A site that mixes acidic and basic side chains with nonpolar ones poses a problem of balance: a binder must cover hydrophobic surface while replacing the water that it strips from polar groups. Here a nanobody is designed against such a site on the UPF0758 protein CT0611 from Chlorobaculum tepidum. All structures and binding outcomes are in silico predictions, not measurements.

Target sequence: MNLKVKGARDVFEYMKGRIPDETKEHLFVLFLSTKNQILRHETITIGTLTASLIHPREIFKAAIRESAHSIILVHNHPSGDVQPSNADKQVTSILKKAGDLLQIELLDHVIVGNNDWFSFRDHALL

Starting nanobody: QLQLVESGGGLVQAGGSLRLSCTASGSPYAMGWFRQGPGKEREFVASITGDRGSTYYADSVKGRFTISRDNAKNTLYLQMNSLKSEDTAVYYCAARDSGSETEYDHWGKGTRVTVSS

This is the structural model for those sequences.
């Protein structure tokens, strides 16, 4: 059965063992059903996150193909410091706007470290 | 229905300190402080979660303000140090209950902070 996401802890737990090289920064998208079940995830970028590397058209093309109701962004900070950077905030803002237009909501952006996470939604950033 | 009651506001000189409190009638998942200065829109100040105490601060208050939470007393605090005239505002306690709600939807009536030169 697919994991149902009730909060950012579930996203953190889902990502355990699913980051190929934890020494590198990865950005993922999770595609969710109407019941907040993870359908699958997809790697968007590997390497330092910048807004110029994000292509909403490709992300939402994949979301439509998956019949996703909503999405969650996840990325790791190899340093273990899970506080969001300005680039993290810029990427989140771009994809939030695109999702609102397409009615495929960006529910959260979760930054994961070794034993910790940060949720944009929990801190009024989403 | 969750109730939030702020206290601790008042008049303080620039460079001074003040501690705000917000008592909750239940145990919300996330709590935060927002403020509205004269002629300005309401803005985020700081937030804290109940499960791990994860915190986040607006850039304008980082290093000067400290958010904390006493879960046994269902009380949220904001320690405000090195106060400036631009910190003058009505400070609101806000909360997001458990679950998948999209925004903070429980609000106190606010407590006024005035910073004089």
């Amino acid at each position: 059965m697919n994991l149902k996401v009730k909060g950012a802890r579930d996203v953190f737990e889902y990502m355990k063992g699913r980051i190929p090289d934890e020494t590198k920064e990865h950005l993922f998208v999770l595609f969710l059903s109407t019941k907040n079940q993870i359908l699958r995830h997809e790697t968007i970028t590997i390497g330092t996150l910048t807004a110029s590397l994000i292509h909403p058209r490709e992300i939402f093309k994949a979301a439509i193909r998956e019949s996703a109701h909503s999405i969650i962004l996840v990325h790791n900070h190899p340093s273990g410091d899970v506080q969001p950077s300005n680039a993290d905030k810029q990427v989140t803002s771009i994809l939030k706007k695109a999702g609102d237009l397409l009615q495929i909501e960006l529910l959260d952006h979760v930054i994961v470290g070794n034993n910790d996470w940060f949720s944009f939604r929990d801190h009024a950033l989403l | 229905q969750l109730q939030l009651v702020e206290s601790g506001g008042g008049l303080v000189q620039a460079g001074g300190s003040l501690r705000l409190s917000c008592t909750a009638s239940g145990s919300p998942y996330a709590m935060g402080w927002f403020r509205q200065g004269p002629g300005k829109e309401r803005e985020f100040v700081a937030s804290i979660t109940g499960d791990r105490g994860s915190t986040y601060y607006a850039d304008s208050v980082k290093g000067r303000f400290t958010i904390s939470r006493d879960n046994a007393k269902n009380t949220l605090y904001l320690q405000m140090n090195s106060l400036k005239s631009e910190d003058t505002a009505v400070y609101y306690c806000a909360a997001r209950d458990s679950g998948s709600e999209t925004e903070y939807d429980h609000w106190g009536k606010g407590t006024r902070v005035t910073v004089s030169s």

Numbering is sequential along each chain, without an antibody scheme. Initially, binder Tyr56 lies against target Pro84, Phe118, His123 and Leu125, binder Arg52 pairs with target Asp116, and binder Ser47 and Ser54 hydrogen-bond to target His123. Each mutant is compared with the parent sequence, the best design so far.

Mutating proline 28 to valine and threonine 102 to tyrosine is predicted to be severely damaging. Binder position 28 has no stable contact either way, while Tyr102 gains a hydrogen bond to target Asp108. Binder Glu101 loses its backbone bond to target Arg121, but the contacts do not explain so large a decline.

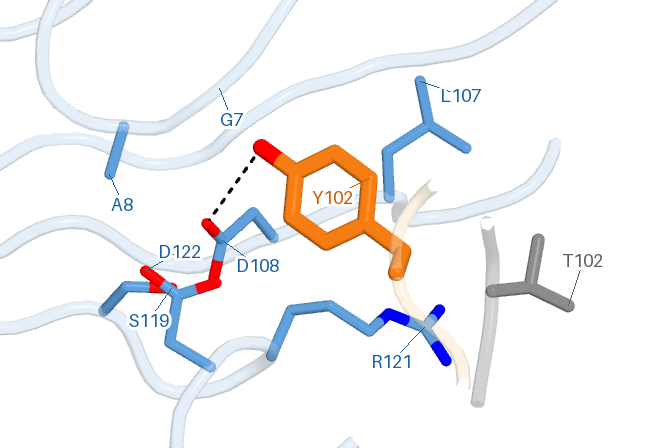
Threonine 102 to tyrosine near target Asp108 and Arg121, with the old binder overlaid on the new pose (old side chain gray, new orange, target residues blue). Throughout, dashed lines are the polar contacts of just the one model drawn; some don't hold up in repeat predictions, and the text doesn't count them.

Changing arginine 52 to tyrosine and serine 98 to tyrosine is expected to reduce affinity greatly. No reliable pose emerges. Losing the salt bridge to target Asp116 is a plausible cause, although neither mutation is isolated.

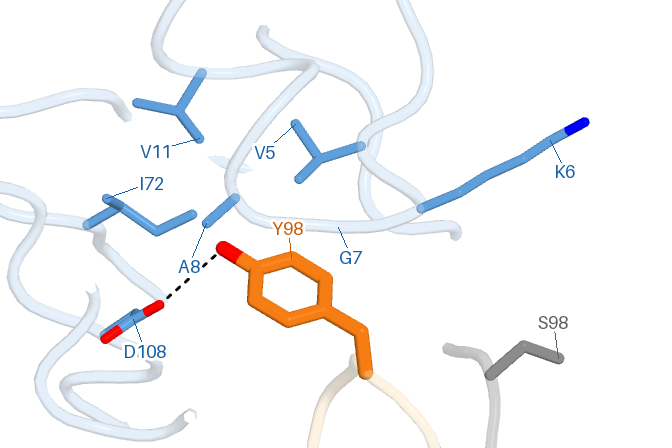
Serine 98 to tyrosine near target Lys6, Gly7 and Asp108, with the old binder overlaid on the new pose.

The combination of alanine 95 to arginine and serine 100 to tyrosine is predicted to boost binding, and both enter the parent sequence. Binder Ser100 only grazes the target, whereas Tyr100 settles among target Val5, Val11, Ile72 and Leu107, hydrogen-bonds to Asp108 and pairs backbones with Lys6. A ring with a polar tip seems suited to this nonpolar patch bordered by an acid. Binder Arg95 makes no lasting contact, so the tyrosine is the likelier contributor.

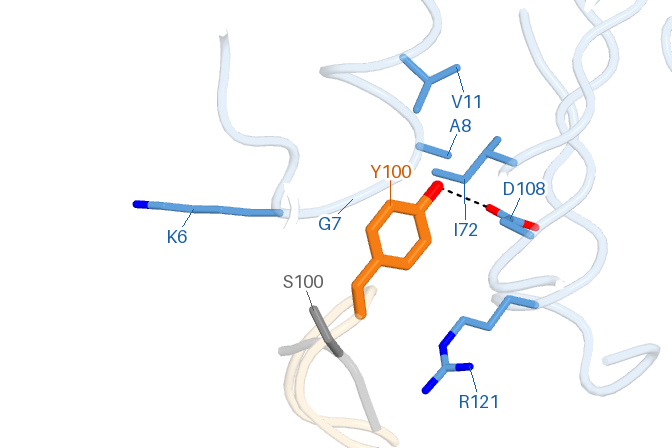
Serine 100 to tyrosine, with target Lys6, Val11, Ile72 and Asp108.

With tyrosine 100 to tryptophan, predicted affinity is lower. The indole keeps the same neighbors and a hydrogen bond to target Asp108, but the backbone pairing with target Lys6 disappears, as do hydrogen bonds from binder Tyr29 and Arg52. The larger ring may fit only at a cost elsewhere.

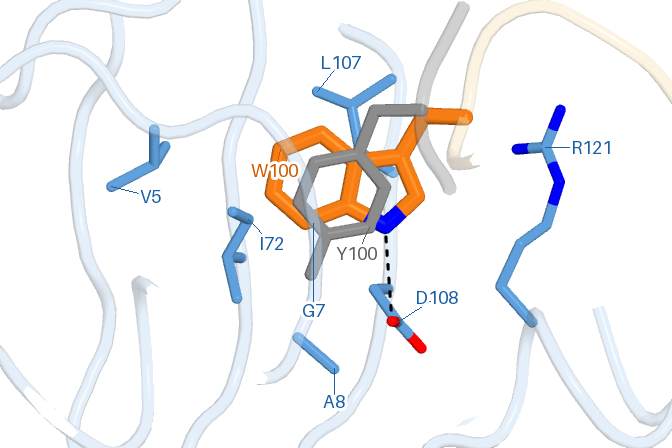
Tyrosine 100 to tryptophan, with target Ile72, Leu107 and Asp108.

The mutant carrying arginine 52 to lysine and serine 54 to isoleucine is inferior by the score. Binder Lys52 preserves the salt bridge, but Ile54 trades a hydrogen bond to target His123 for packing. The pose shifts and binder Ser47 also loses its bond to that histidine, which may prefer small polar partners.

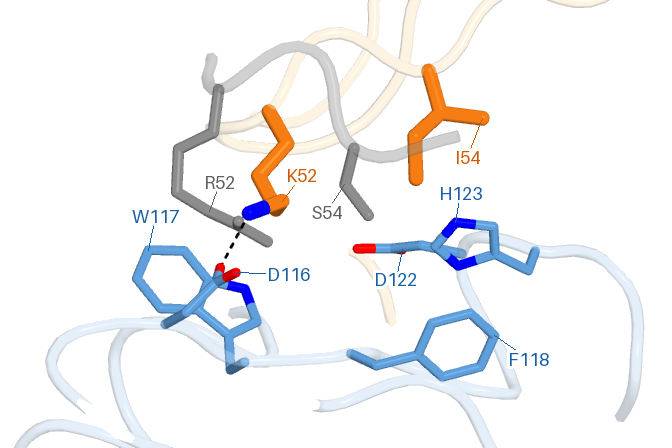
Arginine 52 to lysine and serine 54 to isoleucine, with target Asp116, Trp117 and His123.

Mutating serine 98 to tyrosine and threonine 102 to tyrosine is expected to enhance affinity, and both are retained. Previously without a stable contact, binder position 98 now lies along target Lys6, Gly7 and Arg9, hydrogen-bonding to the backbone there and to Asp10. Binder Tyr102 merely brushes target Arg121, where threonine makes a backbone bond, so Tyr98 probably contributes more. Both mutations occur in rejected mutants above, suggesting that the accompanying sequence matters.

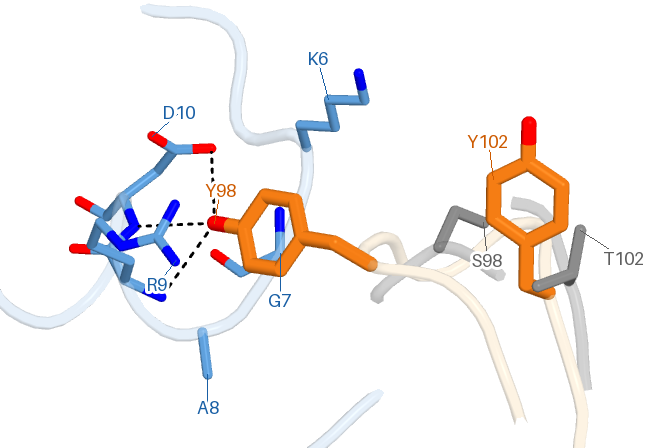
Serine 98 to tyrosine and threonine 102 to tyrosine, with target Lys6 through Asp10.

Together, tyrosine 29 to histidine, aspartate 51 to tyrosine, tyrosine 56 to tryptophan and tyrosine 98 to leucine are predicted to be tolerated without gain, and the parent sequence stands. Binder His29 still bonds to target Asp122, and Trp56 keeps similar packing but loses the bond to target Lys89. Binder Leu98 lacks the tyrosine's hydrogen bonds. Binder Tyr51 exchanges a salt bridge for packing against target Arg9 and Trp117, possibly offsetting these losses.

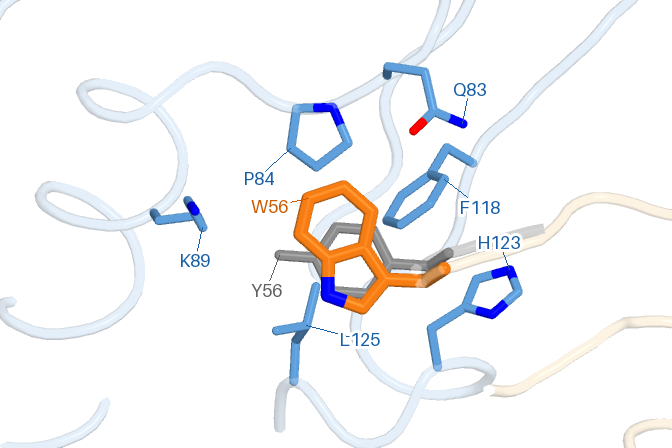
Tyrosine 56 to tryptophan, with target Pro84, Lys89, Phe118 and Leu125.

Changing serine 47 to threonine, tyrosine 56 to aspartate and glycine 99 to serine is predicted to diminish binding sharply. The binder cannot be placed with confidence. A carboxylate replacing the ring against target Pro84, Phe118 and Leu125 is the likeliest cause, though the other mutations may contribute.

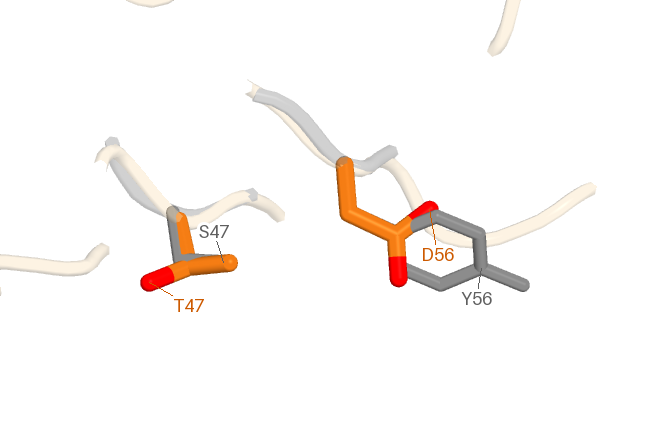
Tyrosine 56 to aspartate and serine 47 to threonine, with the old binder overlaid on the new pose.

The mutant with proline 28 to leucine, alanine 58 to valine, arginine 95 back to alanine and glutamate 103 to aspartate is slightly superior by the score and becomes the parent sequence. Of these positions, only 103 engages the target, its glancing contact with target Arg121 becoming a salt bridge. This may explain the small gain, although binder Arg96 loses its salt bridge to target Asp122.

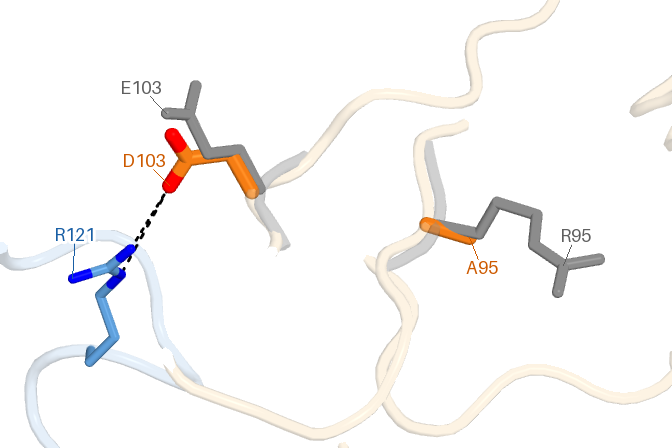
Glutamate 103 to aspartate and arginine 95 to alanine, with target Arg121.

With leucine 28 to valine, arginine 52 to lysine and glutamate 101 to aspartate, predicted affinity is essentially unchanged, and none is kept. Binder Lys52 reproduces the arginine's contacts with target Asp116 and Trp117, while the other two hardly engage. This points to isoleucine 54 as the more probable liability in the earlier lysine mutant.

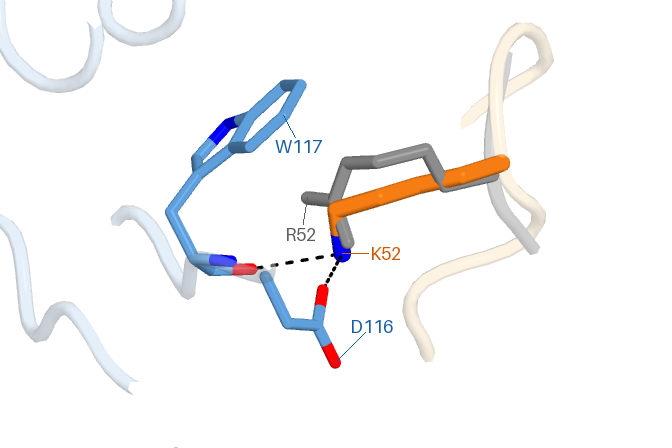
Arginine 52 to lysine, with target Asp116 and Trp117.

Mutating leucine 28 to isoleucine, valine 58 to isoleucine and glutamate 101 to aspartate is predicted to be neutral, so the parent sequence stays. Neither isoleucine holds a target contact, and binder Asp101 only skims target Asn36.

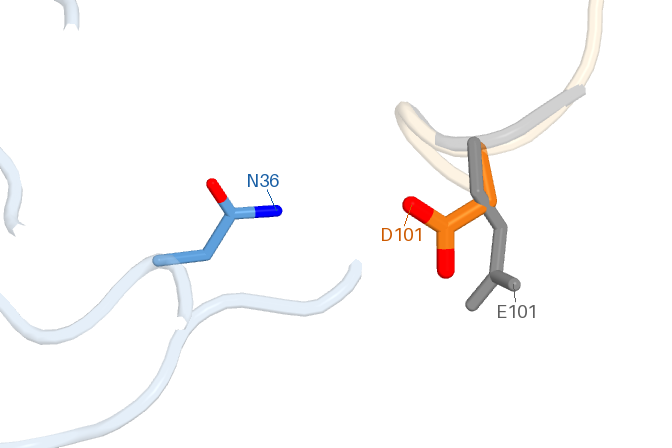
Glutamate 101 to aspartate, with target Asn36.

The pair leucine 28 to isoleucine and histidine 106 to serine is expected to leave affinity about level and is not adopted. Neither binder position engages the target consistently, before or after.

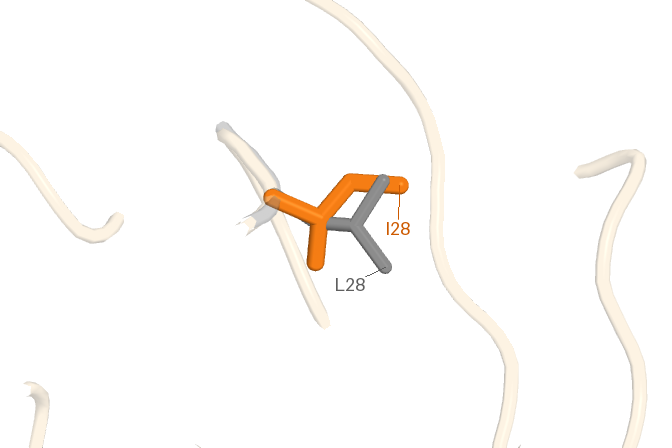
Leucine 28 to isoleucine, with no target residue close enough to draw.

Combining leucine 28 to valine, aspartate 97 to glutamate and glutamate 101 to aspartate is roughly equivalent by the score, leaving the parent sequence in place. These conservative exchanges involve little or no target contact.

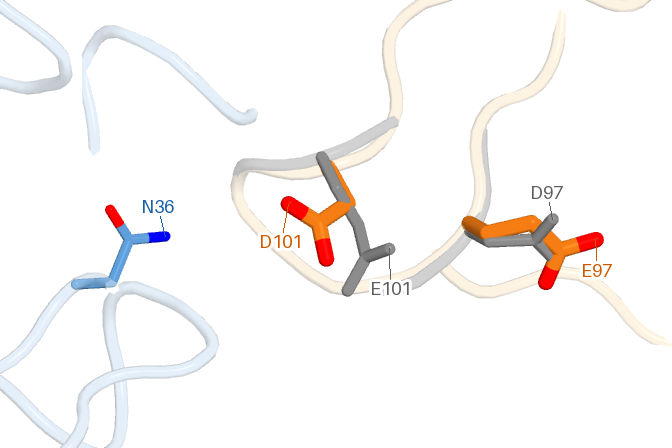
Glutamate 101 to aspartate and aspartate 97 to glutamate, with target Asn36.

Changing tyrosine 98 to arginine is predicted to be damaging. Packing along target Lys6, Gly7 and Arg9 and the hydrogen bonds there give way to a marginal contact, and binder Asp51 loses its salt bridge to target Arg9. Because the leucine mutant also loses these bonds yet holds level, repulsion from the basic target residues may matter, although that mutant carries other mutations.

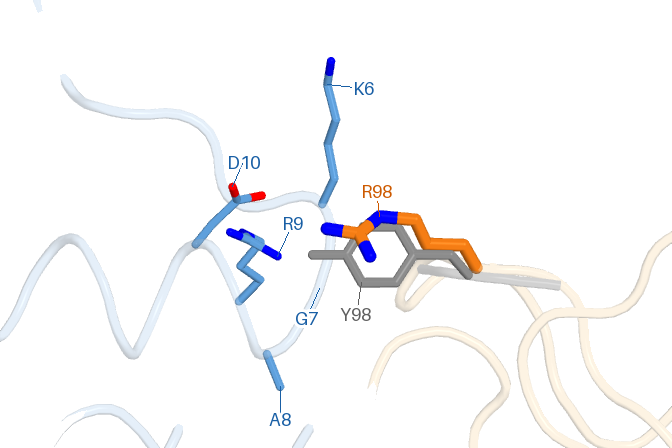
Tyrosine 98 to arginine, with target Lys6, Arg9 and Asp10.

The best design overall carries Leu28, Val58, Tyr98, Tyr100, Tyr102 and Asp103. Its predicted affinity is far higher than the starting nanobody's, and its interface is modelled with confidence.

Final nanobody: QLQLVESGGGLVQAGGSLRLSCTASGSLYAMGWFRQGPGKEREFVASITGDRGSTYYVDSVKGRFTISRDNAKNTLYLQMNSLKSEDTAVYYCAARDYGYEYDYDHWGKGTRVTVSS

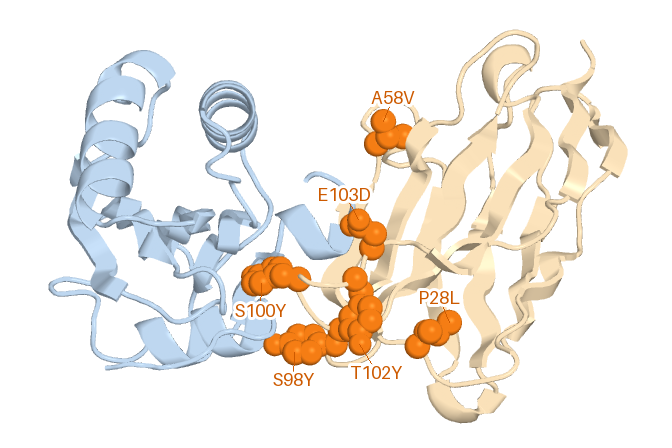
The final complex, with the target pale blue, the binder pale orange and side chains that differ from the start as orange spheres.

The predictions favor an interface carried by aromatic rings with polar tips. Binder position 100 prefers tyrosine to tryptophan against target Ile72, Leu107 and Asp108, position 98 prefers tyrosine to arginine along target Lys6 to Asp10, and position 56 appears to need a ring against target Pro84, Phe118 and Leu125. Around these, the favored binder has a cation at 52 for target Asp116, small hydroxyl side chains at 47 and 54 for target His123, and perhaps aspartate at 103 for target Arg121. Aspartate at binder position 56, tyrosine at 52 and isoleucine at 54 are best avoided, although each appears only in combination. Conservative changes at binder positions 28, 58, 97 and 101 offer little predicted benefit.